The target was a thioredoxin family protein from Actinomycetes. Its site consisted of an extended loop and the helix that follows it, offering aromatic side chains, exposed backbone and a few charges.

Target sequence: MAYYNDLSPYEYSDDADETGEGAGSGASLLNVGWLAEGHEFWRGDVPEGFVEALLDLAKDTVNVYRGMHFCDFCPTFQEARKNVRFRDVFIGSGEVHVRGGQGRVYAAPALVVHYVADHGYQPPREFVDAVLATGVGK

The starting design was a helical minibinder of 80 residues: NHFKLASEADLAQLPETLRNDYLLMQSLIISGRYSRQEMENIIDFMDRRLRTFVRENGSQYEGLRRRLMRVLRNIAEQVQ

Structure prediction before any mutation:
């Protein structure tokens, strides 16, 4: 899985020129949680309910055709393969797009649920806030 | 179709955990249930694990890695 720094610009091809729906004009897409072996990541606590809210978002992934993602931090492939599901939700492919403030949209792999829950990954605070804010209307 | 599988002699050179991972991946590729991209992702994951093994155990295992990876790639080509 390709690594991107947290909050780096998400480079995404746009194929809808005539509608003015271009990614460069319509949204600031920022990477979150694109972790890989050989790159450190922040570890720490997350607010209560964050994993649940994030998992709910992962039920409605943007099904970008990116194949399957396996966690580099699991000790075996059998464990990495098992963790493509989290509480029976498939998180082994696709992305979640989470709207934040000021026109920002965060793009994270669905596998970020596993990184937070099982490897102690602490996402940027603005992403955590955006995920929890999405869950308020429930 | 008949697949040429990894030899037992080559597999015996791997630690048990890595050998079991390899055998599982070989069987998943044989199943033919995965897209081309998904098979590439499985194969790339195994190669990263084998490259780590070579790094930790010495360059005399480069030939083993190349042979084991060629087996998986050949199977993937046959099932496509």
């Amino acid at each position: 899985m390709a690594y991107y720094n947290d909050l780096s610009p998400y480079e995404y091809s746009d194929d809808a020129d005539e509608t003015g729906e271009g990614a460069g004009s319509g949204a600031s897409l920022l990477n979150v949680g694109w972790l890989a072996e050989g790159h450190e990541f922040w570890r720490g606590d997350v607010p209560e309910g964050f994993v649940e809210a994030l998992l709910d978002l992962a039920k409605d992934t943007v099904n970008v055709y990116r194949g399957m993602h396996f966690c580099d931090f699991c000790p075996t492939f059998q464990e990495a393969r098992k963790n493509v599901r989290f509480r029976d939700v498939f998180i082994g492919s696709g992305e979640v797009h989470v709207r934040g403030g000021q026109g920002r949209v965060y793009a994270a792999p669905a596998l970020v649920v596993h990184y937070v829950a099982d490897h102690g990954y602490q996402p940027p605070r603005e992403f955590v806030d955006a995920v929890l804010a999405t869950g308020v209307g429930k | 179709n008949h697949f040429k599988l990894a030899s037992e002699a080559d597999l015996a050179q791997l630690p048990e955990t890595l050998r079991n991972d390899y055998l599982l991946m070989q069987s998943l590729i044989i199943s033919g249930r995965y897209s081309r991209q998904e098979m590439e992702n499985i194969i790339d994951f195994m190669d990263r694990r084998l490259r780590t093994f070579v790094r930790e155990n010495g360059s005399q295992y480069e030939g083993l890695r190349r042979r084991l990876m060629r087996v998986l790639r050949n199977i993937a080509e046959q099932v496509q």

All structures here were computed, and every verdict reflects a predicted interface rather than a measured affinity.

At the start, helix 2 of the binder set D21, L24, M25 and L28 against target F77. Helix 3 ran along the target loop from G67 to D72, with binder F45 reaching target F70, F77 and A80. Each trial was made on the running best and compared with it.

## Trial 1: R49→Y

The predicted effect of R49→Y was weaker binding. Binder R49, on helix 3, had only grazed target P75, T76 and F77, and the tyrosine variant could not be placed reliably. Such light contacts did not explain the loss, although a rigid ring may have fitted less easily than a flexible arginine. The starting design was kept.

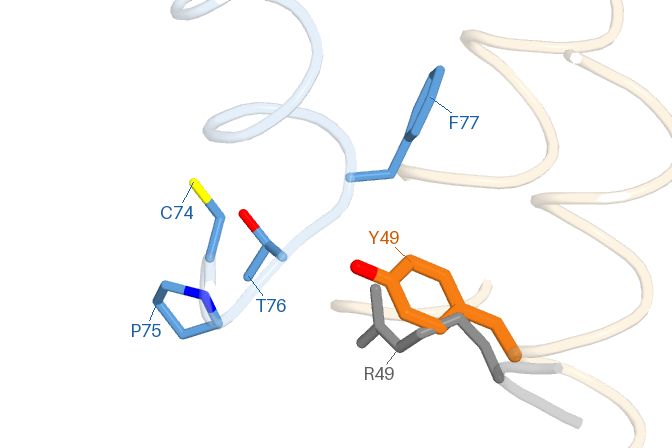
R49→Y beside target C74, P75, T76 and F77, with the old side chain gray, the new one orange and the target residues blue. Only one of the repeated predictions is pictured each time, with dashes for its possible hydrogen bonds; the text counts only contacts that most of the models share.

## Trial 2: D21→F + M25→V + E38→M

Given D21→F + M25→V + E38→M, binding was expected to diminish. Binder D21 had rested against target T76 and F77 and hydrogen-bonded to the backbone of F77 and Q78. Binder M25 had touched target F77, and binder E38 had lain against target G67 and M68. No dependable complex emerged. Phenylalanine cannot make the aspartate's hydrogen bonds, a plausible cost, but the three effects could not be separated. None was carried forward.

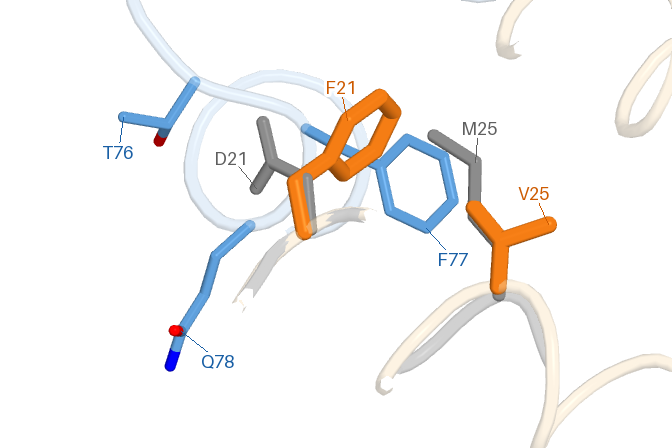
D21→F and M25→V near target T76, F77 and Q78, with the variant laid onto the earlier design's pose.

## Trial 3: I42→M

There was reason to expect that I42→M made binding much stronger. On binder helix 3, isoleucine had contacted only target F70, whereas methionine kept F70 and also reached F77. The longer, unbranched side chain probably filled space between the two rings, joining the loop and helix portions of the site in one hydrophobic patch. This variant became the running best.

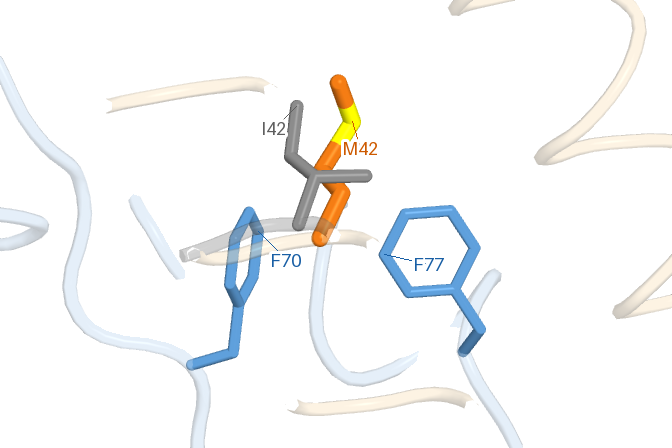
I42→M with target F70 and F77.

## Trial 4: Q37→S

Carrying Q37→S, the design was predicted to be a much weaker binder than the running best. Binder Q37, early in helix 3, had leaned on target R66 and G67, which serine scarcely reached. The shorter side chain seemingly left this end of the loop unsupported. Glutamine stayed.

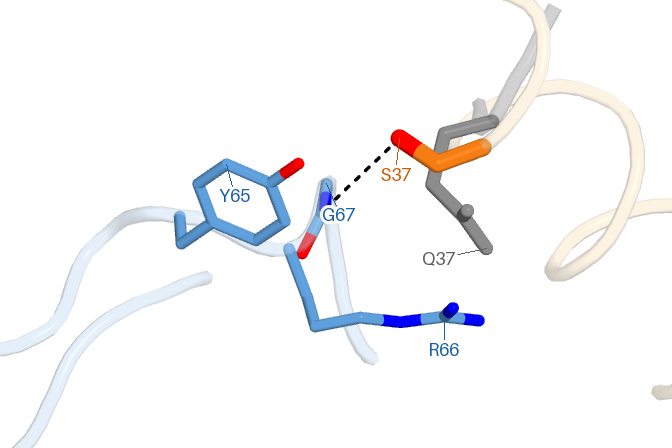
Q37→S beside target Y65, R66 and G67.

## Trial 5: L28→R + N41→Q + R55→M

The predicted effect of L28→R + N41→Q + R55→M was far weaker binding. Binder L28 had contacted target F77 and R81, binder N41 had hydrogen-bonded to the backbone of target M68, and binder R55 had formed a salt bridge with target E37. The variant's placement was uncertain. A positive charge beside target R81, an altered hydrogen-bond reach and the loss of the salt bridge could each have contributed. The edits were dropped.

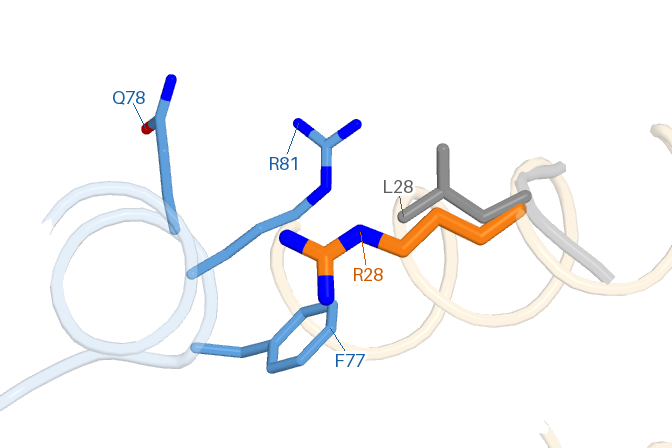
L28→R near target F77, Q78 and R81, with the variant superimposed on the earlier design's pose.

## Trial 6: D21→F

Given D21→F alone, binding was expected to be greatly diminished. Binder D21 had been hydrogen-bonding to the backbone of target F77 and Q78, and without it no convincing bound arrangement was found. Aspartate suits the exposed amides at the start of a helix, and a phenyl ring may have crowded them while offering no acceptor. D21 was retained.

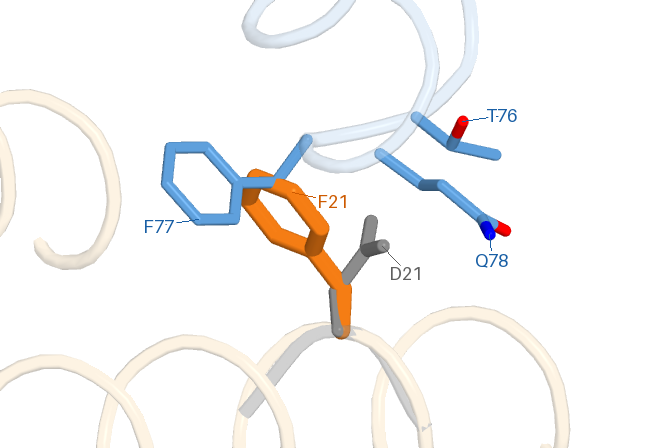
D21→F near target T76, F77 and Q78, with the variant overlaid on the earlier design's pose.

## Trial 7: N41→M + F45→N + T52→N

There was reason to expect that N41→M + F45→N + T52→N made binding much weaker. Binder M41 still touched target M68 but lacked the backbone hydrogen bond. Binder N45 exchanged packing against target F70, F77 and A80 for hydrogen bonds to D72 and the backbone of F70 and C71. Binder position 52 remained at the fringe of target E37, while binder R49 gained backbone hydrogen bonds to target C71 and T76.

The added polar contacts may have been poor compensation for a buried ring, though no edit was isolated. The running best stood.

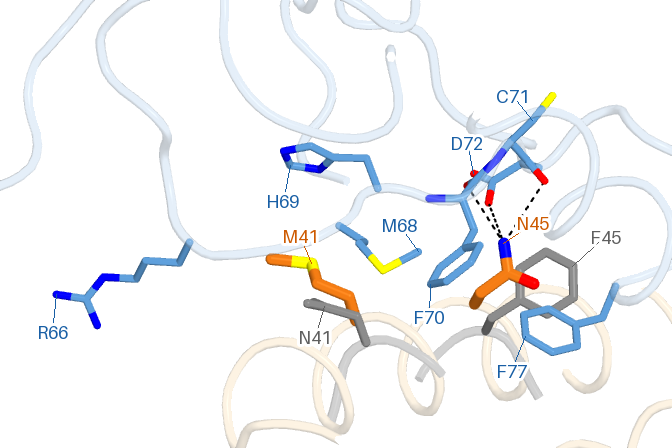
F45→N and N41→M among target residues including M68, F70, C71, D72 and F77.

## Trial 8: F45→W + R49→Q + R55→V

Carrying F45→W + R49→Q + R55→V, the design was predicted to bind far more weakly than the running best. Binder F45 had sat against target F70, F77 and A80, binder R49 had bonded to the backbone of target C74 and P75, and binder R55 had paired with target E37. With no trustworthy structure for the variant, the effect of enlarging the ring could not be told apart from that of removing two arginines. The combination was discarded.

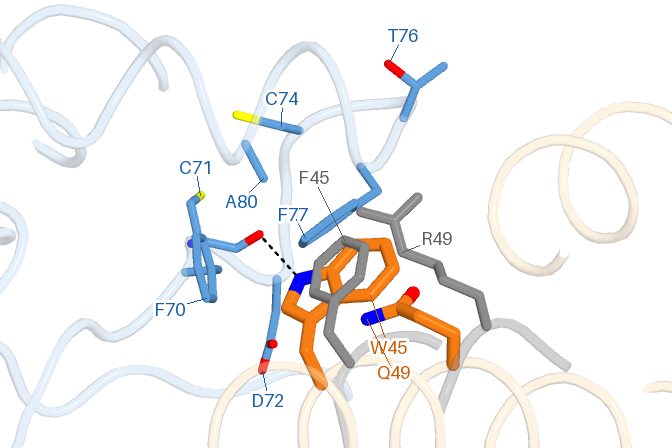
F45→W and R49→Q with target residues including F70, D72, C74, F77 and A80.

## Trial 9: N41→V + R48→E + T52→I

The computed effect of N41→V + R48→E + T52→I was a large loss of binding. Binder N41 had bonded to the backbone of target M68, binder R48 had made a salt bridge with target D72, and binder T52 had brushed target E37. The new complex was poorly defined. Glutamate facing target D72 would be expected to repel it, and valine has no side-chain group for hydrogen bonding, but neither explanation was tested separately. Nothing was kept.

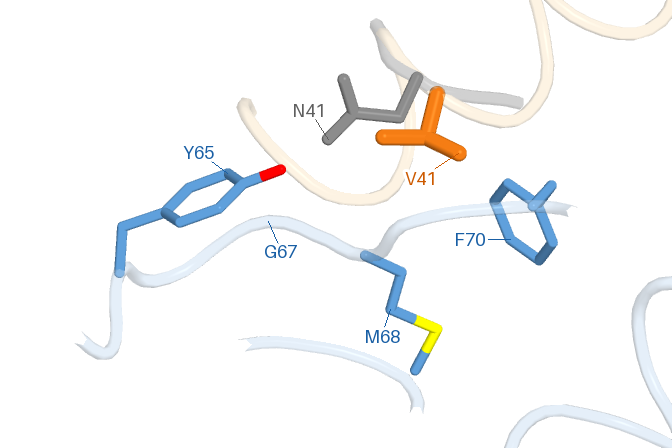
N41→V near target Y65, G67, M68 and F70, with the variant placed on the earlier design's pose.

## Trial 10: F45→A

Given F45→A, binding was expected to diminish. Alanine on binder helix 3 still touched target F70 but no longer reached F77 or A80, and binder M42 also lost contact with target F77. Binder R49 picked up contacts with target C71, T76 and F77, apparently too little to compensate. This single edit suggested that bulk at position 45 helped hold the hydrophobic center together. F45 stayed.

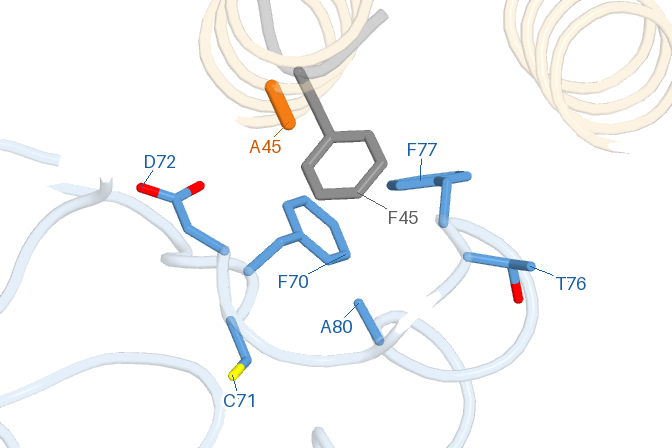
F45→A with target F70, F77, A80 and neighboring loop residues.

## Trial 11: L28→F

There was reason to expect that L28→F made binding far weaker. Binder L28, on helix 2, had fitted against target F77 and R81, and the variant had no well-supported position on the target. Since both side chains are hydrophobic, the size or shape of the ring was the likelier problem. Leucine was retained.

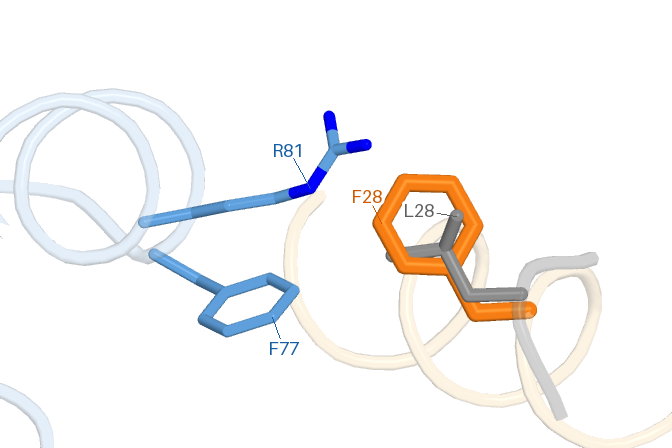
L28→F beside target F77 and R81.

## Trial 12: M42→V

Carrying M42→V, the design was modelled as a much weaker binder than the running best. Binder M42 had spanned target F70 and F77, and the valine variant gave no reliable complex. Valine is beta-branched like the original isoleucine and shorter still, which supported the inference that this position needed reach. Methionine stayed.

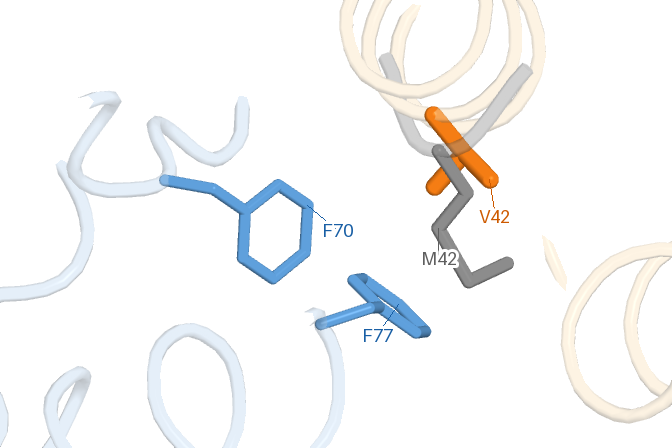
M42→V with target F70 and F77.

## Trial 13: N41→D

The predicted effect of N41→D was stronger binding. Binder D41 preserved the asparagine's packing and backbone hydrogen bond with target M68, and added a hydrogen bond to Y65 and contact with F70. A carboxylate of nearly the same size can accept hydrogen bonds on both oxygens, which may have suited this part of the loop. The variant became the running best, carrying I42→M + N41→D.

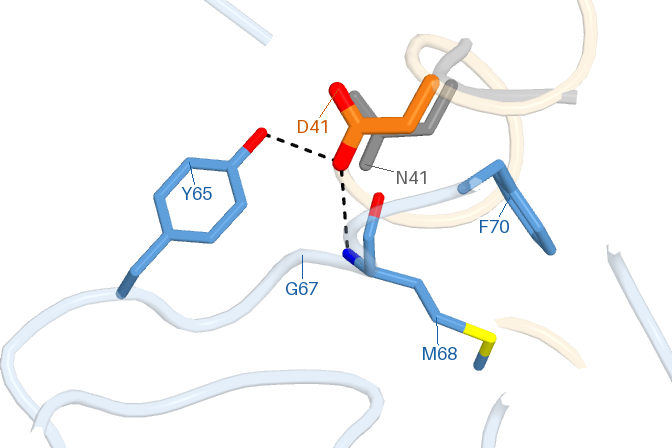
N41→D beside target Y65, G67, M68 and F70.

## Trial 14: D41→L

Given D41→L, binding was expected to fall sharply. Leucine could not reproduce the hydrogen bonds from binder D41 to target Y65 and the M68 backbone, and the variant could not be positioned with confidence. A bulkier nonpolar group may have crowded the loop while leaving its polar atoms unpaired. The edit was dropped.

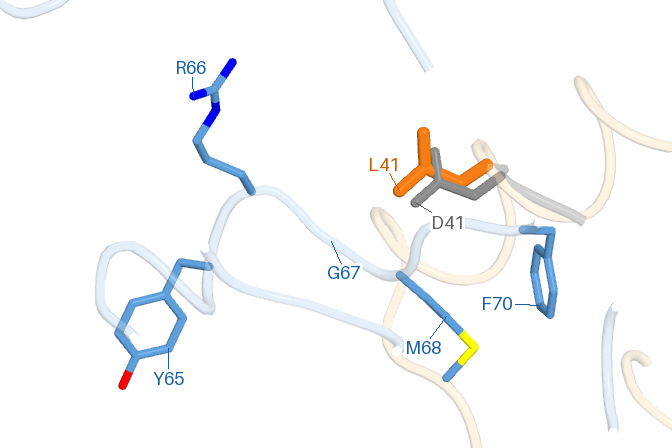
D41→L with target Y65, R66, G67, M68 and F70.

## Trial 15: M25→I

There was reason to expect that M25→I made binding neither appreciably stronger nor weaker. Either side chain on binder helix 2 lay against target F77. Elsewhere, binder R48 gained packing with target D72, and binder D21 lost its bond to the backbone of target Q78. The position seemed to accept both hydrophobic shapes, and the running best kept M25.

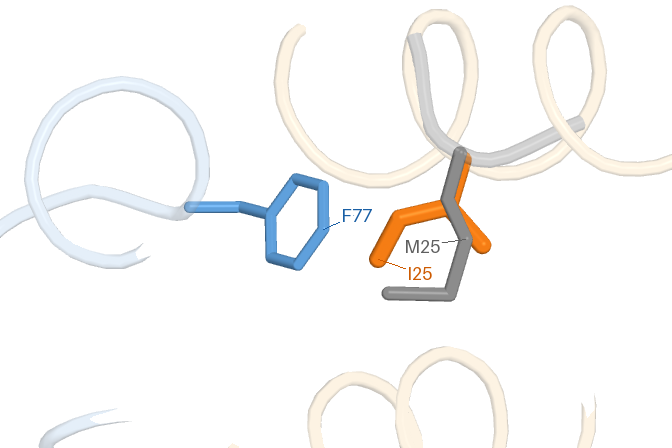
M25→I beside target F77.

## Trial 16: Q37→R + R49→W + N74→E

Carrying Q37→R + R49→W + N74→E, the design was predicted to be a far weaker binder than the running best. Binder Q37 had hydrogen-bonded to target Y65 and lain along Y65, R66 and G67, whereas arginine only skimmed Y65 and G67. Binder W49 rested on target P75 and T76 but gave up the arginine's backbone bonds to D72, C74 and P75. Binder position 74 made no lasting target contact in either form.

The hydrogen bond from binder Y34 to target R81 also disappeared, as did the contact of binder M42 with target F77. The cost may have been spread over several positions. No edit was kept.

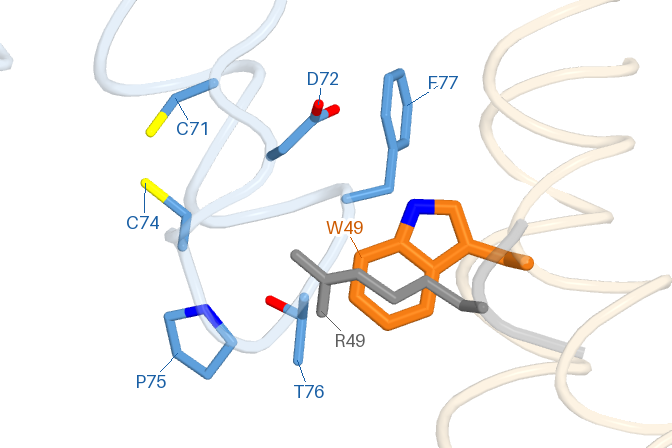
R49→W with target C71, D72, C74, P75, T76 and F77.

## Trial 17: D41→A + F45→W + T52→R

The predicted effect of D41→A + F45→W + T52→R was stronger binding. Binder A41 kept contact with target M68 and F70 but lost the aspartate's hydrogen bonds. Binder W45 retained target F70 and F77, exchanged A80 for T76, and bonded to the C71 backbone. Where binder T52 had hydrogen-bonded to target E37, arginine packed against it, formed a salt bridge and reached the target D72 backbone.

Binder R48 gained a backbone bond to target F70 and packing with D72. Binder D21 lost its bond to target Q78, and binder Q37 its packing with target Y65 and R66. The indole donor and the new charge pair plausibly outweighed these losses, but credit belonged to the whole set, which became the running best.

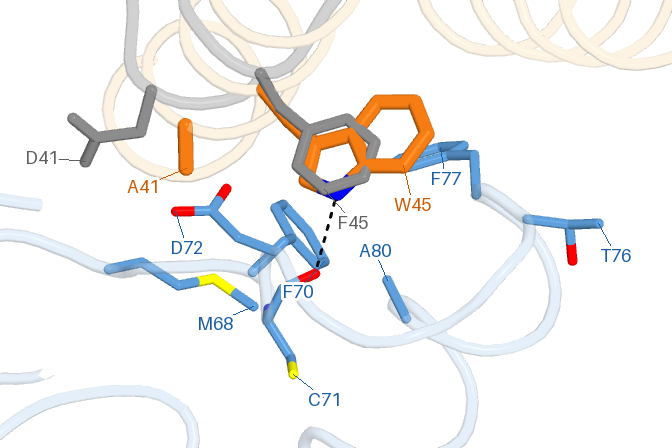
F45→W and D41→A among target residues including M68, F70, C71, T76 and F77.

## Trial 18: D21→K

Given D21→K, binding was expected to diminish. Binder D21 had touched target T76 and F77 and bonded to the F77 backbone, while lysine bonded to the P75 backbone instead. Binder L28 lost target R81, and binder R49 lost its bond to target C74 while gaining a salt bridge with D72. Like phenylalanine, lysine lacks a side-chain acceptor for the start of the target helix, which could explain both results. D21 stayed.

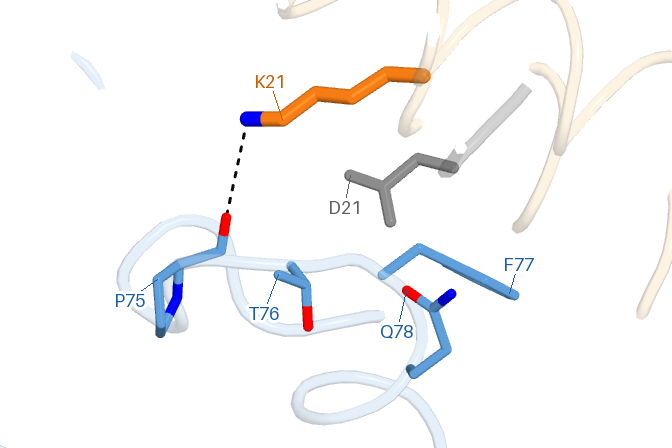
D21→K beside target P75, T76, F77 and Q78.

## The overall best

The best design came from trial 17 and was predicted to bind far better than the start, with a confidently modelled interface. It differed from the start by N41→A + I42→M + F45→W + T52→R.

Final sequence: NHFKLASEADLAQLPETLRNDYLLMQSLIISGRYSRQEMEAMIDWMDRRLRRFVRENGSQYEGLRRRLMRVLRNIAEQVQ

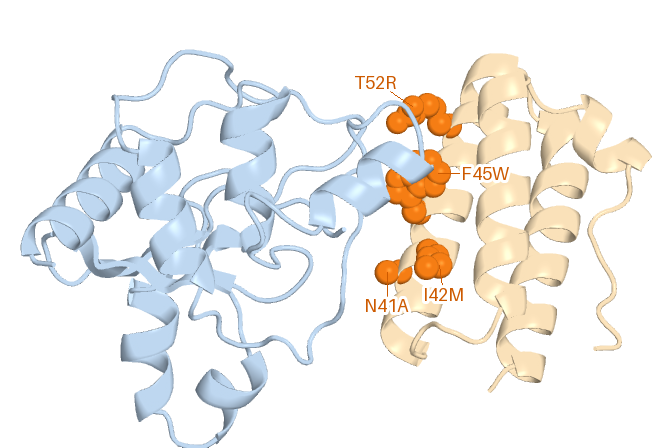
The whole final complex, with the target pale blue, the binder pale orange and the side chains that differ from the start as orange spheres.

## What the target wanted

The predictions favored close hydrophobic cover of target F70 and F77. On the binder, that meant a long, flexible methionine at 42 and a large aromatic at 45, backed by L24, L28 and either methionine or isoleucine at 25. Tryptophan at 45 appeared in both a better and a worse combination, so its own contribution remained unresolved.

Around this center, they favored binder D21 at the start of the target helix, and arginines at binder positions 48, 49, 52 and 55 facing target D72, E37 and the loop backbone. Evidence for the arginines came mostly from combined edits. Binder position 41 did best with a compact residue, either aspartate or, alongside W45 and R52, alanine. Glutamine was preferred to serine at binder position 37, although it was not among the final contacts.

On the binder side, the predictions argued against beta-branched residues at 42, alanine at 45, leucine at 41, aromatic rings at 21, 28 or 49, and lysine at 21. Less directly, they argued against removing or reversing the positive charges that faced the target's acidic residues.